User: The target is the small ubiquitin-related modifier from Papaver.

Target sequence: MGFGLRNRTCLPTNMSGVVVAEGSSSHVHITVKSNCVGDEVFFRMKRNSLLSKLINAYCELKGIQIVPSTFNTIRFVYDGTRIKPEDTPNQLGMENGAEIDCIVELIGGGY

Starting binder: QIDEENFIRVPKEDADELFDEFEDFFDSYSMLIYIIKGNNMYIPEDEFKDEKLRKKIIKFIKKLKKKRKKKQ

Predicted structure:
């Protein structure tokens, strides 16, 4: 019993096959918002791609350097949870319109 | 800040149609970065290393603008 018939497209008497799926369900549109002034940055990426790729591209575009020797804390947060470099959109349940917060702690923190 | 000189400008209302027309190309990308500013989407030109493809995209965008104005 089970899913051996993956191709069960029996629509009720509708044989036209006109059901239009989204053009690309393999990709998701993500917005990155920053607590700093600047344009919002958008990504269209595969759901199984690493979010470290998004983080690197965002930092490159904004000229943000992530260096180990500074406690220049930059965090990418989705739904209140810090994004890890190995996370993917699928693992975090992201859908189109997902918003990632880029939080940069400045000198003095929280000012 | 956007230095528009190195970006392809796409009106926001044309973005979905652009992605659909060039779906095979955009689906081959694991990730595309872009910016929305005002009524336009800006895609870095470096995202399109193939110059012929880049010109096709630019021409298609102009075609959509003409088509939209005729409907008004």

Advisor: All structures and binding outcomes here are computed predictions, not measurements.

User: The first candidate mutates the binder from F to H at position 26 and M to K at position 31. F26 makes a backbone hydrogen bond to target R44, and M31 nestles among target F43, M45, K53 and L54. Does binding stay the same?

Advisor: No, predicted binding falls sharply, and the model cannot place the binder reliably. Putting a charge into a largely hydrophobic pocket is a likely cause, though H26 may contribute.

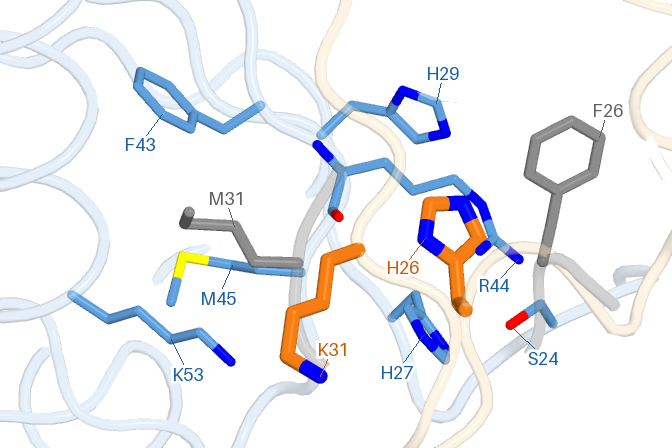
Positions 26 and 31 on the earlier pose near target F43, R44 and M45, with old side chains gray, new ones orange and target residues blue. These views use one predicted model apiece and draw its polar contacts as dashes; the description keeps to bonds found in a majority of the models.

User: Next is L to I at position 32 and I to M at position 33, in the binder's second strand. L32 pairs its backbone with target R44; I33 touches target V41, F43, A57 and L61. Is this preferred over the parent?

Advisor: Yes, it is predicted to bind better and becomes the parent. I32 keeps the pairing and M33 keeps all but A57, while binder F26 and Y34 settle against target R44 and H29. Isoleucine may favor the strand, or flexible methionine may fit better; their effects are not separated.

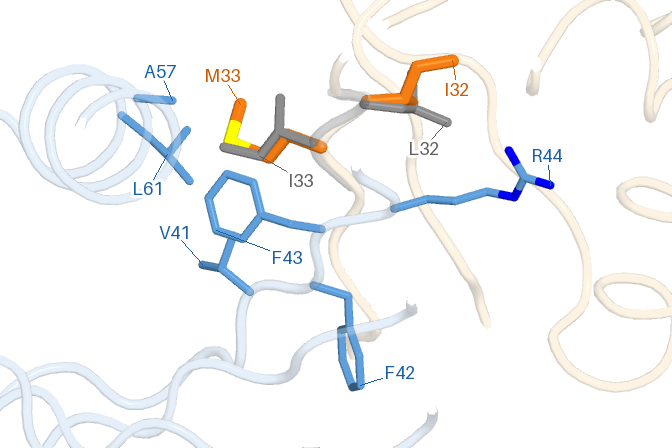
I32 and M33 beside target V41, F43, R44 and L61.

User: Would F to L at position 26 and Y to F at position 34 compromise the hold? F26 rests on target R44; Y34 hydrogen-bonds to target H29 and pairs with F42.

Advisor: Yes, the predicted loss is large. The binder shifts, bringing L26 to target H27 and F34 to R44, and loses its backbone bond to target K46. The original aromatics may help set the strand's alignment.

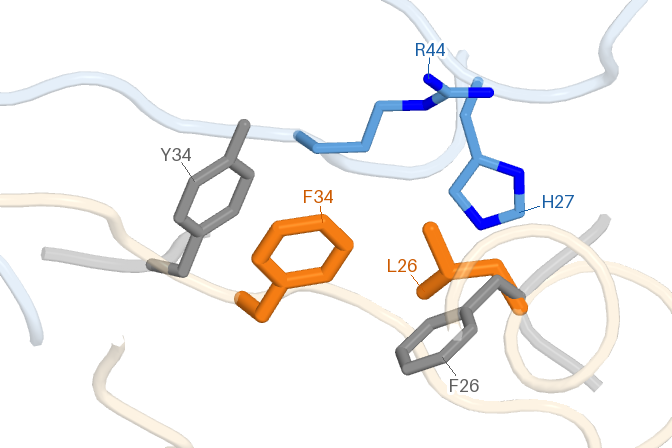
L26 and F34 near target H27 and R44, with the old binder laid onto the new pose.

User: Tag this as better, worse or tie: E to R at position 23 and I to K at position 35. E23 grazes target R44; I35 touches target D39, V41 and L61.

Advisor: A predicted tie, so the parent stays. R23 brings a like charge near target R44, and K35 retains only L61. Both positions seem fairly tolerant.

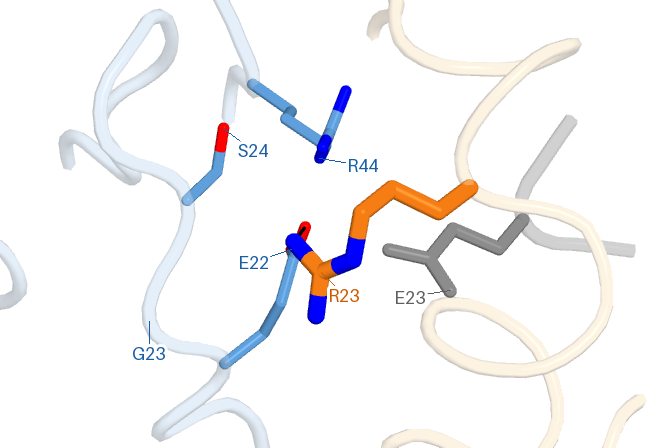
R23 near target E22, S24 and R44.

User: With I to V at position 32 and K to N at position 37, is binding tighter or looser? I32 pairs with target R44, and K37 leans on target D39.

Advisor: Looser, by prediction. The pose moves: V32 pairs with target K46, N37 reaches target V41 and K62, and binder F19 leaves target H29 and R44. The slipped strand probably outweighs the new contacts.

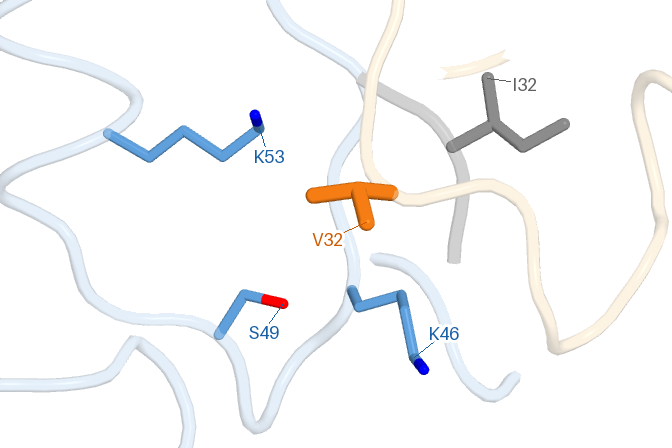
V32 near target K46 and K53, with the old binder laid onto the new pose.

User: Statement: F to L at position 19 and E to D at position 23 impair recognition. F19 lies against target H29 and R44, which E23 only brushes. True?

Advisor: True, predicted recognition weakens. D23 forms a salt bridge with target R44, but L19 hardly reaches that arginine, and binder F26 and Y34 lose their hydrogen bonds to R44 and H29. The F19 ring may support this whole cluster.

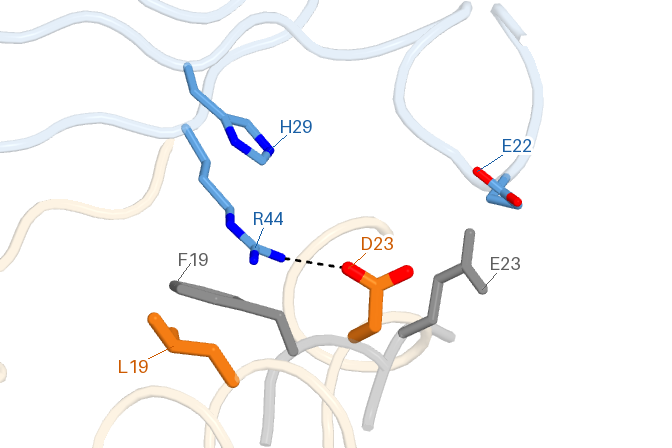
L19 and D23 near target H29 and R44.

User: Does binding stay the same with F to W at position 26 and M to L at position 31? F26 lies along target R44, and M31 fills the pocket by target F43 and M45.

Advisor: No, computed binding drops steeply. L31 touches the same residues, and W26 keeps the backbone bond but no longer lies along R44. The contacts scarcely explain so large a loss.

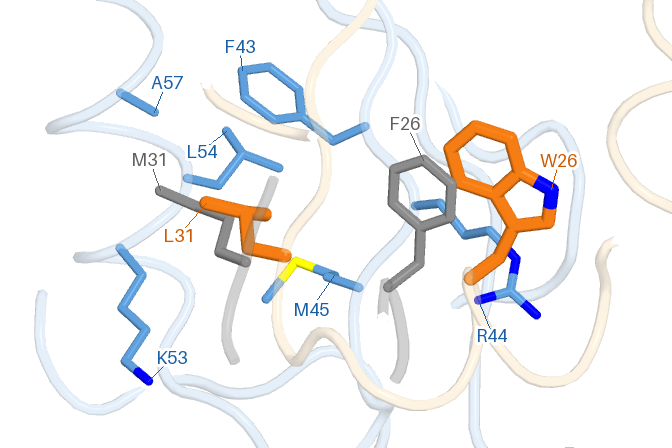
W26 and L31 near target F43, R44, M45 and L54.

User: Is D to N at position 16 with D to S at position 46 preferred over the parent? Neither binder aspartate has a steady target contact.

Advisor: Yes, predicted binding improves, and this becomes the parent. N16 only skims target V19 and A21, and S46 makes no lasting contact. Removing negative charge may help, but the contacts offer no clear explanation.

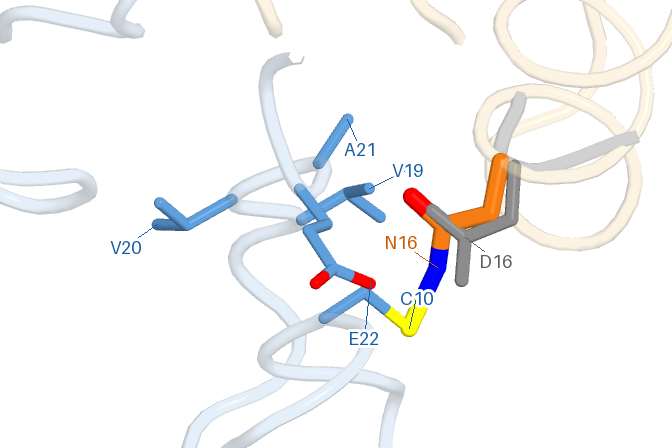
N16 near target V19 and A21, with the old binder laid onto the new pose.

User: Would M to A at position 31 and I to L at position 36 compromise the hold? M31 occupies its pocket, and I36 touches target V19 and F42.

Advisor: Yes, the modelled hold weakens. A31 reaches only target M45, and L36 only F42. Alanine probably leaves the pocket underfilled, although both mutations shed contacts.

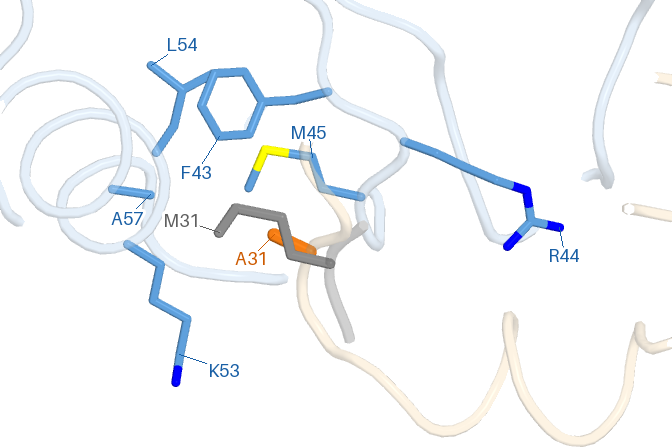
A31 near target F43, M45 and L54.

User: Better, worse or tie for F to Y at position 7 and S to D at position 30? F7 has no steady contact; S30 pairs with target K46 and hydrogen-bonds to K53.

Advisor: Far worse, as predicted binding goes. Y7 reaches target E60 and L61, and D30 forms a salt bridge with K46, but the serine's bonds disappear. Charge pairing seemingly cannot replace them.

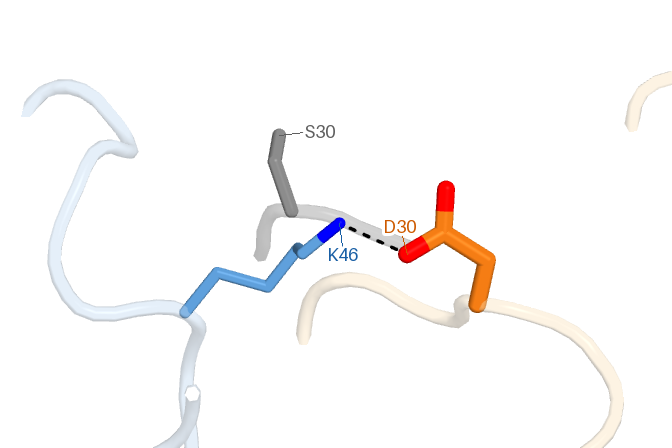
D30 beside target K46, with the old binder laid onto the new pose.

User: Is binding tighter or looser with Y to F at position 29 and I to Y at position 32? They make backbone bonds to target H27 and R44, respectively.

Advisor: It is expected to be much looser. Both bonds survive, but Y32 now lies against target R44, while binder F19 and F26 lose contacts there. The bulky ring may crowd them out.

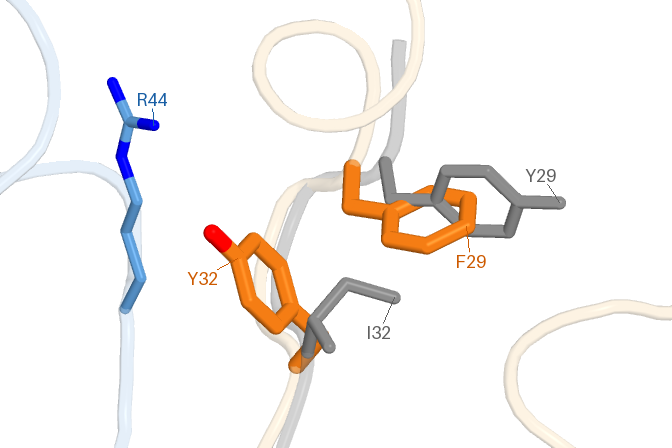
F29 and Y32 with target R44, the old binder laid onto the new pose.

User: Statement: M to A at position 33 and L to F at position 64 impair recognition. M33 touches target V41, F43 and L61; L64 has no steady contact. True?

Advisor: True, modelled recognition declines. A33 keeps only target F43, and F64 stays off the interface. Lost hydrophobic contact is the likelier cause, though F64 could disturb the fold.

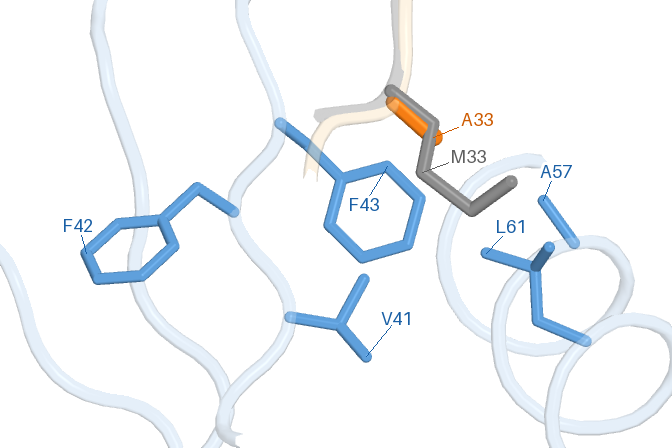
A33 near target V41, F43 and L61.

User: Does binding stay the same with F to I at position 19 and E to L at position 23? F19 covers target H29 and R44; E23 skims target G23, S24 and R44.

Advisor: No, predicted binding decreases greatly. I19 loses target H29, L23 meets H27 and R44, and binder N16 and D20 engage R44 as F26 lets go. Again, a nonaromatic residue at 19 seems to unsettle the cluster.

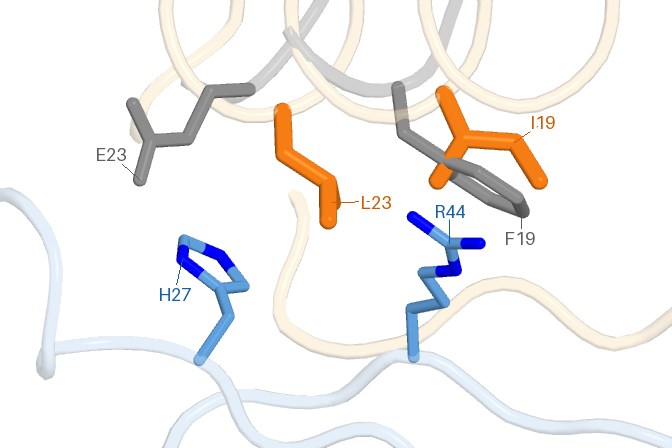
I19 and L23 near target H27 and R44, with the old binder laid onto the new pose.

User: Is M to A at both positions 31 and 33 preferred over the parent? These methionines flank target F43 and together reach from L54 to V41.

Advisor: No, the parent is predicted to bind far better. A31 retains only target M45 and A33 only F43, and binder F26 and Y29 lose their backbone bonds. The loss exceeds that of either earlier alanine candidate, suggesting both side chains anchor the strand.

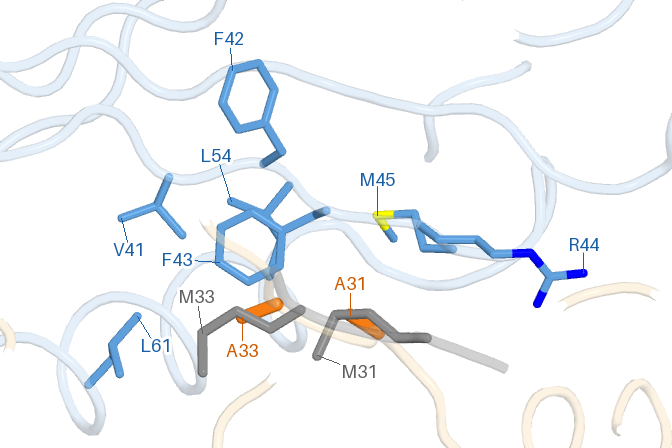
A31 and A33 near target V41, F43, M45 and L61.

User: Would A to L at position 15 and Y to H at position 34 compromise the hold? A15 grazes target V19; Y34 contacts target H29 and F42.

Advisor: Yes, severely, in the prediction. L15 makes no steady contact, and H34 keeps target F42 but loses H29, as does binder F19. Histidine may be too short to bridge both target residues.

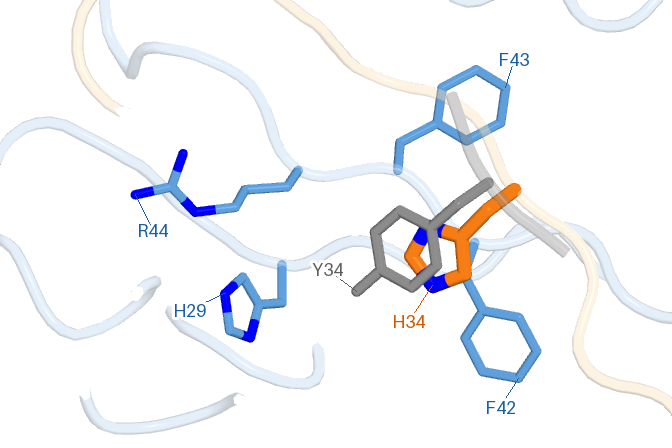
H34 near target H29 and F42.

User: Better, worse or tie for S to W at position 30 and Y to F at position 34? S30 bonds to target K46 and K53, and Y34 to target H29 and F42.

Advisor: Worse, by prediction. Both keep their backbone pairing, and W30 lies against the lysines, but the hydrogen bonds to target K53 and H29 vanish. Either missing hydroxyl could be responsible.

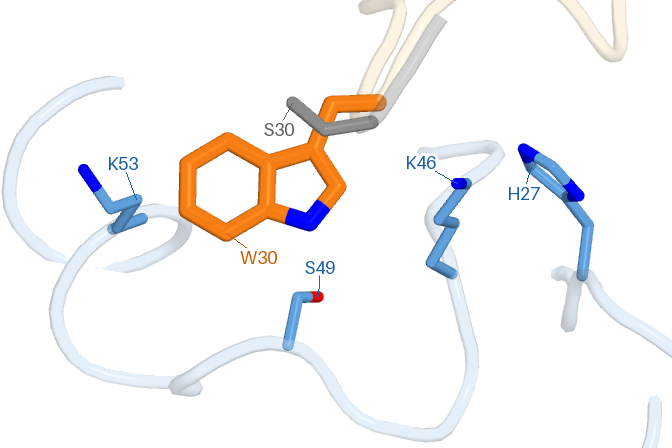
W30 near target K46 and K53.

User: Is binding tighter or looser with M to R at position 31 and Y to D at position 34? M31 sits by target F43 and M45, and Y34 spans target H29 and F42.

Advisor: Predicted binding is far looser, with no dependable placement of the binder. Both mutations put charges on largely nonpolar contact surfaces, which probably explains it.

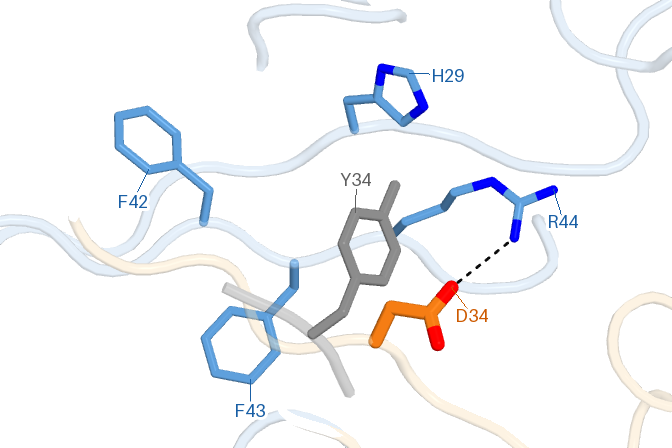
D34 near target H29, F42 and R44.

User: Which design comes out best, and what does this target want?

Advisor: The eighth candidate, carrying N16, I32, M33 and S46, is predicted to bind better than the start, with a confidently modelled interface.

Final binder: QIDEENFIRVPKEDANELFDEFEDFFDSYSMIMYIIKGNNMYIPESEFKDEKLRKKIIKFIKKLKKKRKKKQ

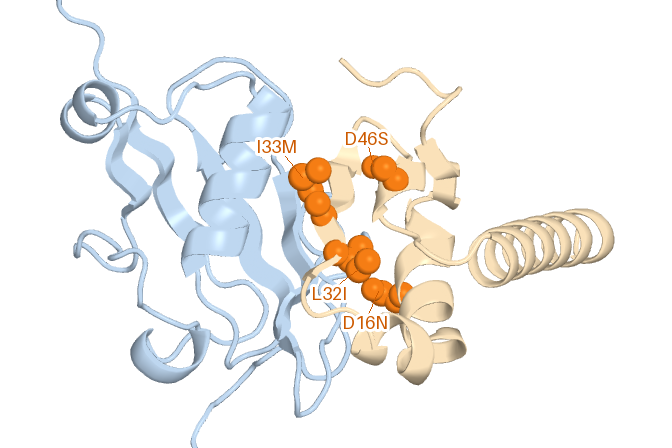
The final complex, target pale blue and binder pale orange, with side chains that differ from the start as orange spheres.

The predictions favor a binder strand whose positions 30, 32 and 34 pair with the backbone of target K46, R44 and F42. Long hydrophobic side chains, here binder M31 and M33, suit the groove around target F43. Binder Y34 and S30 supply hydrogen bonds to target H29 and K53, while binder F19 and F26 cover target R44 and D27 forms a salt bridge with it. Isoleucine suits binder position 32, neutral residues appear helpful at 16 and 46, and 23 and 35 seem more forgiving.

The predictions disfavor charge at binder position 31, alanine at 31 or 33, a bulky ring at 32, and replacing F19, F26, S30 or Y34, even for a new salt bridge nearby. Since the mutations come in pairs, these single-position preferences remain inferences.